# Antibody replacements against a surface-adhesin protein E-like target

The target is the surface-adhesin protein E-like domain-containing protein of *Acinetobacter baumannii*.

Target sequence: MKKVLICLSTITVTSNTVAANWGFFLESNGVKQYLDRDSLNIDSKKNTVSYWEKREGKLGTEKGKKVSKYLALNKFYCNDNAYQIIEFHTYDASGLAITNVIQPSSKIRIVPDSISEDMYLAACEDTKK

Starting antibody Fv, numbered sequentially along each chain: VH: QVQLQESGPGLVKPSETLSLTCTVSGFSVSDYNLHWVRQAPGKGLEWLGVITSNGRTYYNTPFTSRLTISVDTSKNQFSLKLSSVTAADTAVYYCARLKSRAFDHWGQGTLVTVSS VL: EIVLTQSPDFQSVTPKEKVTITCRASQSVNSRFHWYQQKPDQSPKLLIKHIFFRASGIPSRFSGSGSGTDFTLTINSLEAEDAATYYCQQTMSYPLTFGQGTKLEIK

Co-folded model of the target and the binder:
């Protein structure tokens, strides 16, 4: 099967295998962030960790619509002090998608005292092998 | 292998200075924030202070006038001095490493008794 | 100073049962919240970091959850070796603080 089923929005919510397990992680500047504990994917050879995050709260506006929810799949490179946004999605209050980006970003350096640093430190154990 | 080990006198007289050394291996004292924590017999854990990787120190409020934490990078050690001790300072003293904002490794602890 | 209050102080539990320990912070500590296990006459050991990330070598029967102020440690199907005192900790701000501890005994 190709990509047909992934296109169906929050489709995985009701599935036996794909219901997100959102755990609260932090709140900053009116934004609450959750991590999907069941999406954790560890590649021990490359020392990378990926998982979905959800943000809610004061997310601003896009295309004239108030953003109610942001979902992103992030991949952390534990050897490089960096991460990559593999894809992200924004939604309005009715659950309608505003923006969908499925093209991975370039690698982003972890910025000290940022949200991405907290996510990186939580996910990455020991970068020296 | 990451390892921390406390050493020092197990008995200290009241009003004197308690002095402990933490010897580490498997990492450099200059690369991590290094902490002292104590536990009075039958009681909970009490954070004493830290020396950061850039040499700054922060002490818990009750100890600001009595506590000194220092580092010796050539020996890969860091130390605690607590002046003017009383029986209330009797405790097991631990050194600990902060990594990823949690104490991932602790020393075995050393009991220090303050008694005449 | 952020005060951490654990509940209960003490719990006697039958093996194989589920155990829940709570910790409340006096103000938000976000993800800078951790659990430690201390067995009798031993050093504390990191159990769970950042609310729900198990430390290396920790069995899957241990799990954590919570908000920025209310946190829970859960032990599913308690084992005899889990008899210990459990401490919550925040590393959000100095001074770093611990909860008063929760002692678990096995019946």
């Amino acid at each position: 099967m190709k990509k047909v089923l992934i296109c169906l929005s929050t489709i995985t919510v009701t599935s036996n295998t794909v219901a997100a397990n959102w755990g609260f992680f932090l709140e900053s500047n009116g934004v609450k962030q959750y991590l999907d504990r069941d999406s954790l994917n560890i590649d021990s050879k490359k020392n990378t960790v990926s998982y979905w995050e959800k943000r809610e709260g004061k997310l601003g506006t896009e295309k004239g619509k108030k953003v109610s929810k942001y979902l992103a799949l992030n991949k952390f490179y534990c050897n490089d002090n960096a991460y990559q946004i593999i894809e992200f999605h924004t939604y309005d209050a009715s659950g309608l998608a505003i923006t969908n980006v499925i093209q991975p970003s370039s690698k982003i350096r972890i910025v000290p005292d940022s949200i991405s640093e907290d996510m990186y430190l939580a996910a990455c154990e020991d970068t020296k092998k | 292998q990451v390892q921390l080990q406390e050493s020092g006198p197990g008995l200290v007289k009241p009003s004197e200075t308690l002095s402990l050394t933490c010897t580490v291996s498997g990492f450099s004292v200059s690369d991590y924030n290094l902490h002292w924590v104590r536990q009075a017999p039958g009681k909970g854990l009490e954070w004493l202070g830290v020396i950061t990787s850039n040499g700054r120190t922060y002490y818990n409020t009750p100890f600001t006038s009595r506590l000194t934490i220092s580092v010796d990078t050539s020996k890969n050690q860091f130390s605690l001095k607590l002046s003017s001790v009383t029986a209330a300072d009797t405790a097991v003293y631990y050194c600990a490493r902060l990594k990823s904002r949690a104490f991932d490794h602790w020393g075995q602890g050393t009991l220090v008794t303050v008694s005449s | 100073e952020i005060v951490l209050t654990q509940s209960p102080d003490f719990q006697s539990v039958t093996p194989k049962e589920k155990v829940t320990i709570t910790c409340r912070a006096s103000q938000s500590v976000n993800s800078r919240f951790h659990w430690y296990q201390q067995k009798p006459d031993q050093s504390p050991k990191l159990l769970i970091k950042h609310i729900f990330f198990r430390a290396s070598g920790i069995p899957s029967r241990f799990s954590g959850s919570g908000s920025g102020t209310d946190f829970t440690l859960t032990i599913n199907s308690l084992e005899a070796e889990d008899a210990a005192t459990y401490y919550c900790q925040q590393t959000m701000s100095y001074p770093l603080t611990f909860g008063q501890g929760t002692k678990l005994e096995i019946k």

All structures and binding outcomes here are predictions, with no experimental measurements behind them.

## Light-chain N to G at position 30 and F to D at position 53

Light-chain N30 touches target L26 and E27, while F53 rests against target F25, L35, A122 and A123. Do these replacements impair binding?

Yes, predicted binding falls sharply, and the starting design remains the running best. No reliable pose emerges. Putting a charge on a hydrophobic patch may be costly, but either replacement could be responsible.

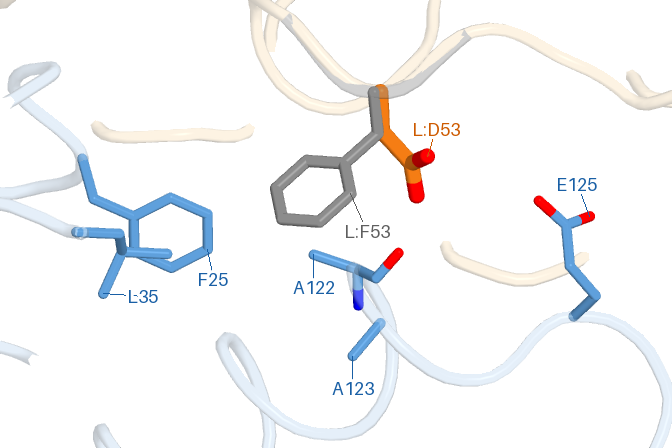
Light-chain F (gray) to D (orange) at position 53, overlaid on the earlier pose, with target F25, L35, A122 and A123 (blue). Here and below, any dashes link polar atoms that lie close in one sampled model; the description keeps to bonds found in a majority of the models.

## Heavy-chain D to N at position 104

Heavy-chain D104 has no stable target contact. Does this mutant lose affinity?

No, predicted affinity is preserved. N104 hydrogen-bonds to target D126, apparently adding little, and the running best stands.

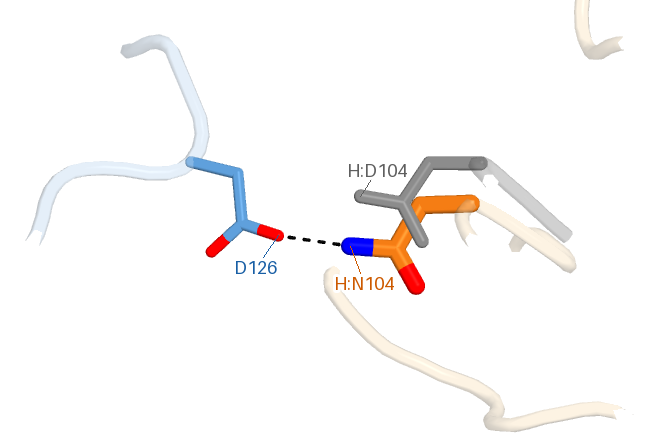
Heavy-chain D to N at position 104, with target D126.

## Heavy-chain A to V at position 102 and D to N at position 104

Neither original residue consistently touches the target. Is this mutant worse at binding than the running best?

No, it is predicted to be better, and both replacements are kept. Heavy-chain N104 hydrogen-bonds to target D126, and heavy-chain R97 gains a salt bridge there. Since N104 alone changes little, V102 probably helps, perhaps by shaping the loop, as it makes no steady contact.

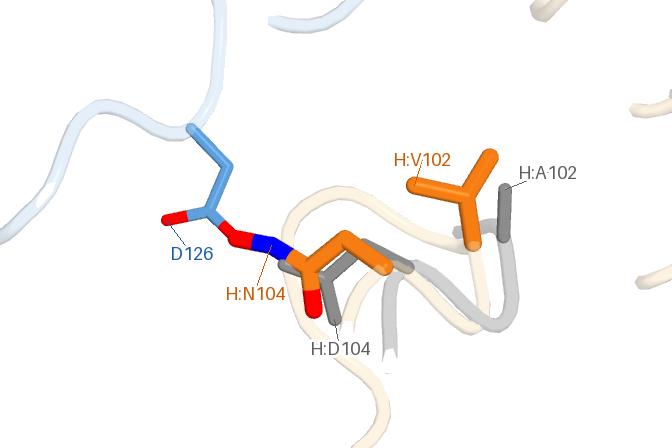
Heavy-chain A to V at position 102 and D to N at position 104, with target D126.

## Heavy-chain K to G at position 99

Heavy-chain K99 forms a salt bridge with target D126. True or false: this replacement strengthens binding.

True, modelled binding improves, and G99 is kept. Glycine only grazes the target, and heavy-chain R101 loses its salt bridges. However, heavy-chain D31 and Y32 now reach target K128, and heavy-chain S100 bonds to the target's C124 backbone. Removing the side chain may make room for the target's C-terminal tail.

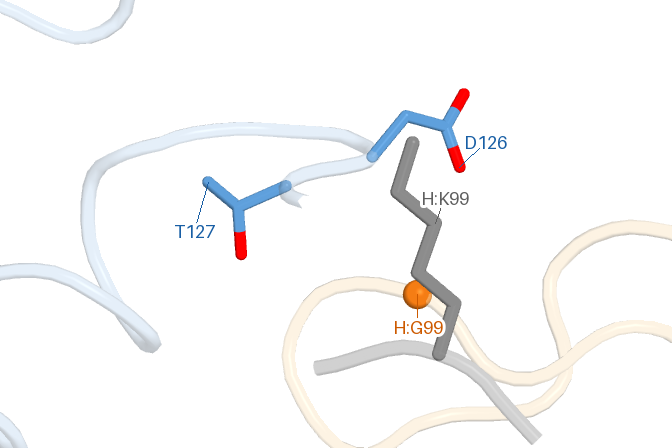
Heavy-chain K to G at position 99, with target D126 and T127.

## Heavy-chain G to Y at position 99 and light-chain S to M at position 31

Heavy-chain G99 skims the tail, and light-chain S31 lies against target F25. Is binding impaired?

Yes, severely in the prediction, so neither is kept. Y99 meets target D126 and M31 adds target D118 and M119, but heavy-chain D31 and S100 lose bonds to the tail. Tyrosine may crowd it, though methionine could share the blame.

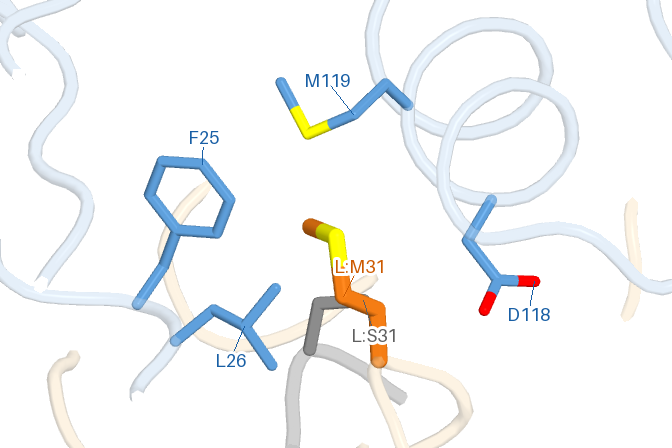
Light-chain S to M at position 31, with target F25, D118 and M119.

## Heavy-chain L to Y at position 98

Heavy-chain L98 only brushes target K129. Does this mutant lose affinity?

No, it gains predicted affinity and becomes the running best. Y98 packs against K129, its ring plausibly supporting the lysine's long hydrocarbon stem. Heavy-chain R101 also recovers its salt bridges to target E117 and D118.

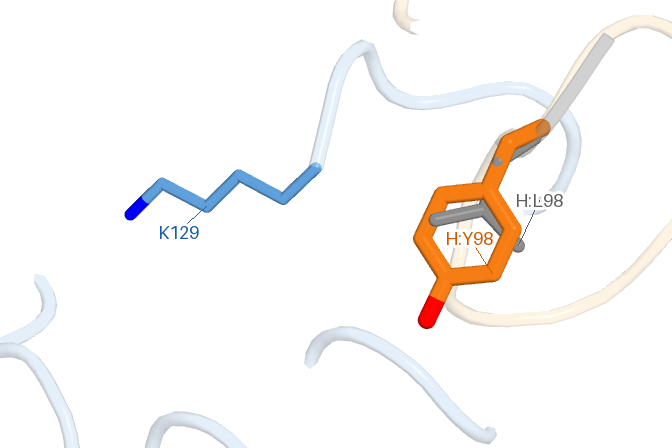
Heavy-chain L to Y at position 98, with target K129.

## Heavy-chain S to R at position 100

Heavy-chain S100 touches target L121 and hydrogen-bonds to C124, D126, T127 and K129. Is this mutant a poorer binder than the running best?

Yes, it is computed to be worse, so serine stays. Arginine bonds to target Y120 and E125 instead, and packing around target K128 and K129 disappears. A long side chain probably displaces the tail.

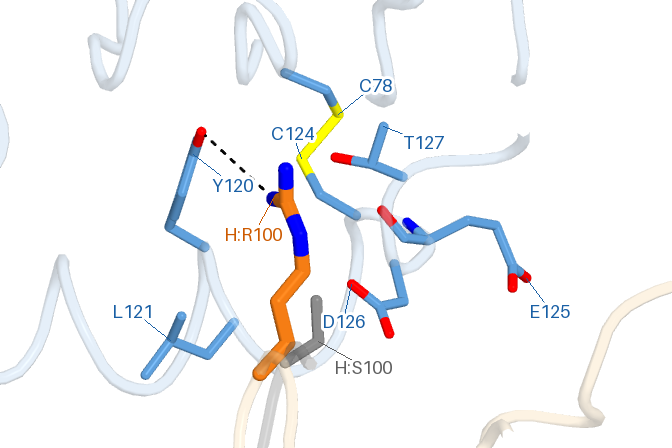
Heavy-chain S to R at position 100, with target Y120, L121, C124 and E125.

## Heavy-chain D to Y at position 31 and S to K at position 100

Heavy-chain D31 pairs with target K128, while S100 holds the tail's backbone. True or false: these replacements strengthen binding.

False; predicted binding is much weaker, and both are dropped. K100 forms a salt bridge with target D126, but Y31 finds no steady partner. Losing both the K128 pairing and serine's hydrogen bonds likely outweighs that gain.

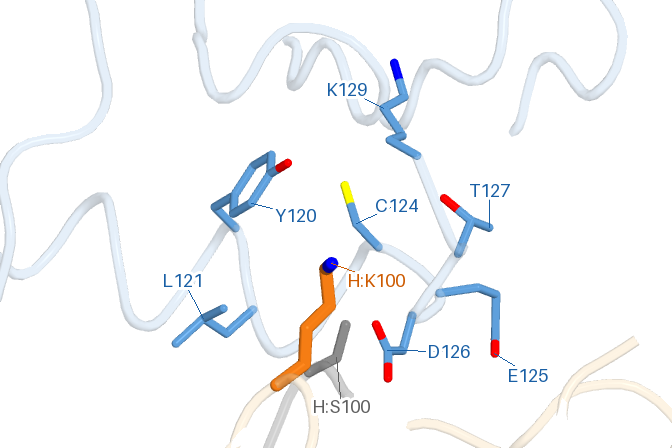
Heavy-chain S to K at position 100, with target L121, C124, E125 and D126.

## Light-chain R to H at position 32 and H to F at position 50

Light-chain R32 makes a salt bridge with target D118, and H50 contacts target L121 and A122. Is binding impaired?

No, modelled binding is preserved, and the running best stands. H32 hydrogen-bonds to D118 and F50 adds target F25, perhaps offsetting the lost salt bridges to D118.

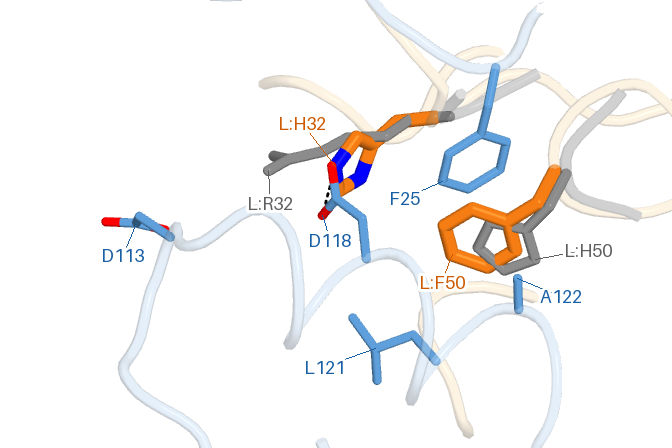
Light-chain R to H at position 32 and H to F at position 50, with target F25, D118, L121 and A122.

## Light-chain F to L at position 52 and Y to K at position 94

Light-chain F52 sits against target G23, L35 and R37, while light-chain Y94 lacks a steady contact. Does this mutant lose affinity?

No, predicted affinity rises, and both replacements carry forward. L52 touches target G23, F25 and L35, while K94 remains unengaged. Leucine may fit this hydrophobic surface better, but its contribution cannot be separated from lysine's.

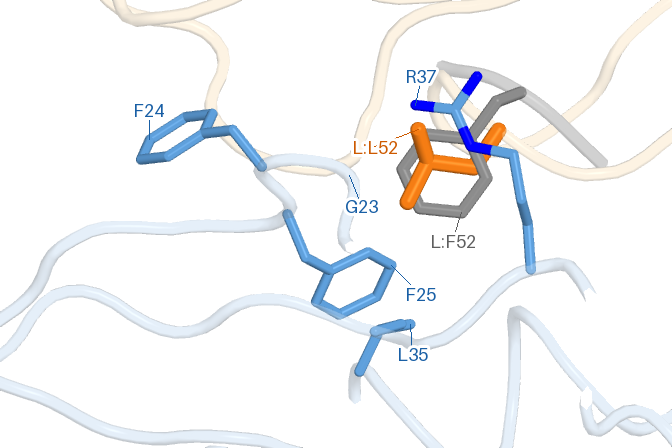
Light-chain F to L at position 52, with target G23, F25, L35 and R37.

## Light-chain H to W at position 50

Light-chain H50 rests on target L121 and A122. Does this mutant bind worse than the running best?

No, it is predicted to be equivalent and is not kept. Tryptophan adds packing against target F25 and D118, but heavy-chain R101 loses its salt bridges and light-chain N30 its hydrogen bond. These effects may cancel.

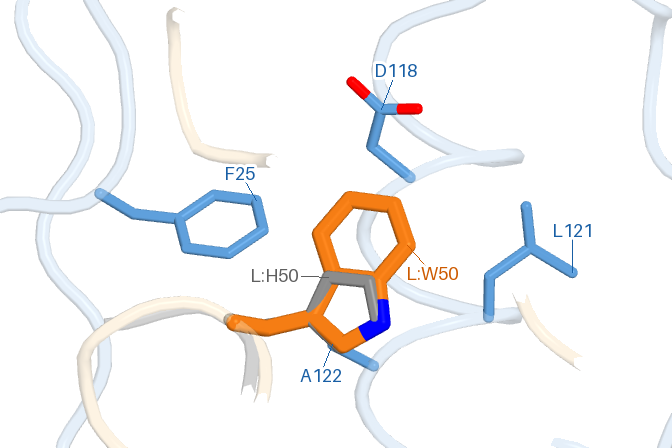
Light-chain H to W at position 50, with target F25, D118, L121 and A122.

## Heavy-chain G to Q at position 99

Heavy-chain G99 lightly contacts target D126, T127 and K129. True or false: this replacement strengthens binding.

False; computed binding weakens, so glycine stays. Glutamine engages target D126 and T127, but heavy-chain D31 releases target K128. As with lysine and tyrosine, a side chain here seems to disturb the tail's fit.

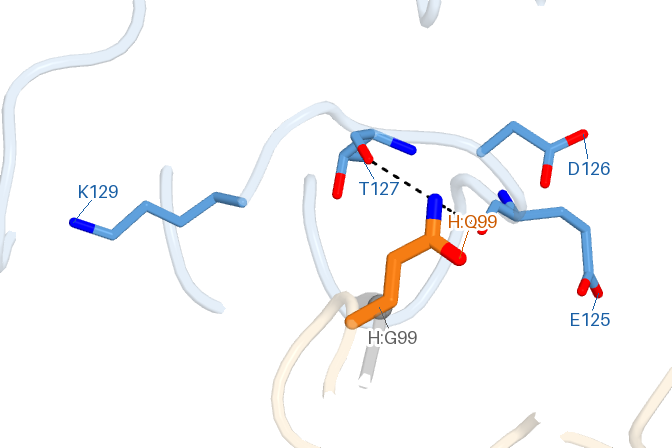
Heavy-chain G to Q at position 99, with target D126, T127 and K129.

## Heavy-chain N to K at position 104

Heavy-chain N104 now scarcely reaches target E125 and D126. Is binding impaired by this replacement?

No, predicted binding holds level, and N104 stays. Lysine forms salt bridges with both acids, but the cost of stripping water from these charges may absorb the benefit.

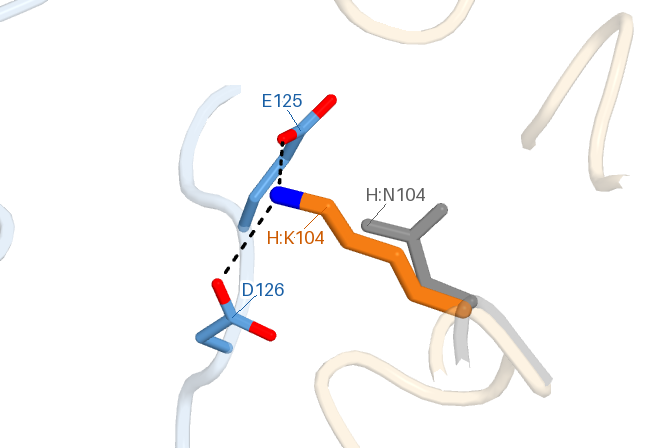
Heavy-chain N to K at position 104, with target E125 and D126.

## Heavy-chain S to Q at position 100 and light-chain N to K at position 30

Heavy-chain S100 bonds along the tail, while light-chain N30 touches target L26 and bonds to the E27 backbone. Does this mutant lose affinity?

Yes, the predicted loss is large, and neither is kept. Q100 trades serine's network for contacts with target C124 and E125, and K30 has no stable partner. Both losses plausibly contribute.

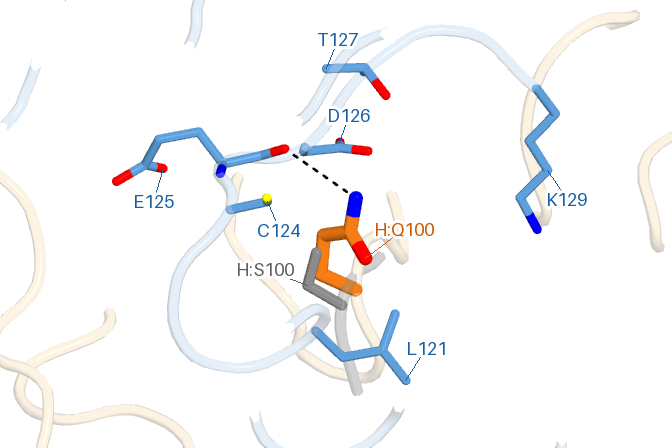
Heavy-chain S to Q at position 100, with target C124, E125, D126 and T127.

## Heavy-chain Y to D at position 32 and R to K at position 101

Heavy-chain Y32 contacts target D126 and K128. Heavy-chain R101 pairs with target E117 and D118 and contacts L121 and K129. Is this mutant worse than the running best?

Yes, its modelled binding is far worse, and it is discarded. D32 pairs with target K128, and K101 with target D113 and E117, but heavy-chain D31 and Y98 lose their tail contacts. New charge pairs apparently cannot replace the original arrangement.

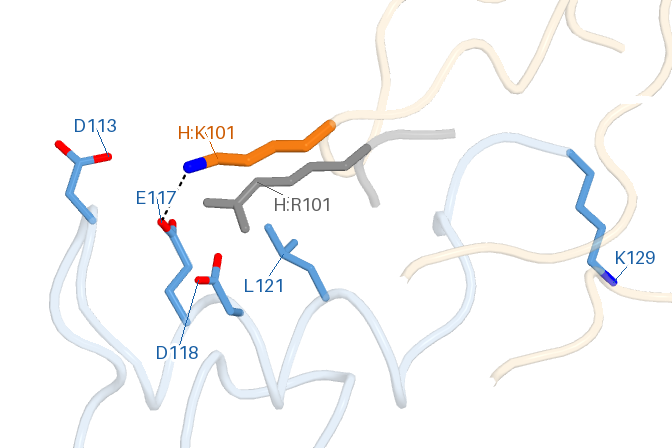
Heavy-chain R to K at position 101, with target D113, E117, D118 and L121.

## Heavy-chain S to Y at position 100 and light-chain F to L at position 53

Heavy-chain S100 hydrogen-bonds to the tail, and light-chain F53 nestles among target L35, L40, Y51 and A122. True or false: these replacements strengthen binding.

False; predicted binding weakens, and both are dropped. Y100 packs without serine's hydrogen bonds, and L53 retains only target A122. Either loss could explain the decline.

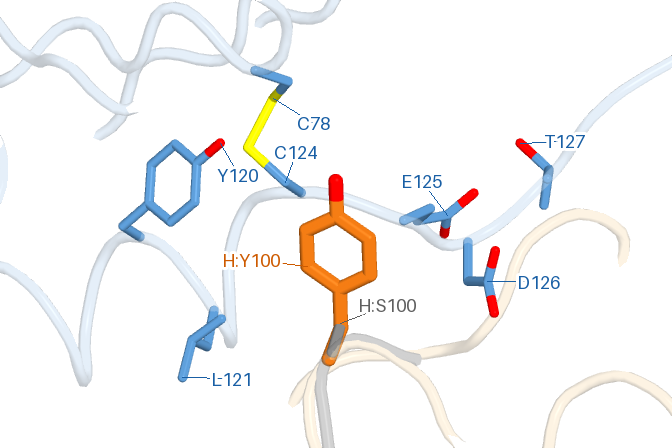
Heavy-chain S to Y at position 100, with target L121, C124, E125 and D126.

## The overall best design

The best design is predicted to bind far better than the start. Its heavy-chain replacements are L to Y at position 98, K to G at 99, A to V at 102 and D to N at 104. Its light-chain replacements are F to L at position 52 and Y to K at 94.

Final sequence: VH: QVQLQESGPGLVKPSETLSLTCTVSGFSVSDYNLHWVRQAPGKGLEWLGVITSNGRTYYNTPFTSRLTISVDTSKNQFSLKLSSVTAADTAVYYCARYGSRVFNHWGQGTLVTVSS VL: EIVLTQSPDFQSVTPKEKVTITCRASQSVNSRFHWYQQKPDQSPKLLIKHILFRASGIPSRFSGSGSGTDFTLTINSLEAEDAATYYCQQTMSKPLTFGQGTKLEIK

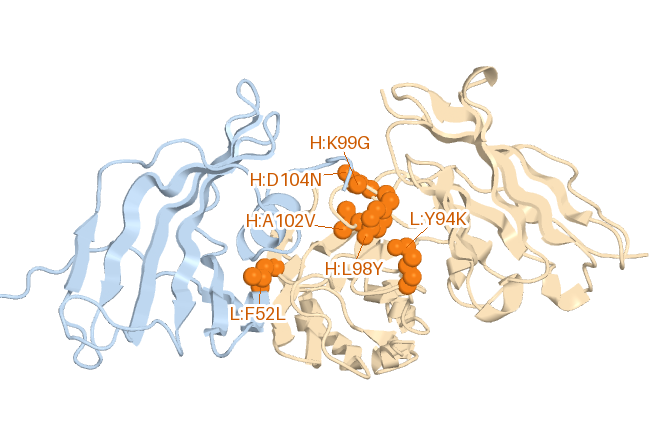
The final complex, with the target pale blue, the binder pale orange and the replaced side chains as orange spheres.

## What this target wants

The predictions favor a heavy chain that cradles the target's tail: glycine at 99 for room, serine at 100 for hydrogen bonds, and D31, Y32 and Y98 around target K128 and K129. Heavy-chain R97 and R101 supply positive partners for nearby target acids.

On the light chain, they favor hydrophobic L52 and aromatic F53 against the target surface around F25 and L35, with light-chain N30 bonding to the target backbone. Light-chain position 50 and heavy-chain position 104 tolerate several side chains.

They argue against larger residues at heavy-chain positions 99 and 100, and against adding salt bridges or packing at the expense of the hold on the tail.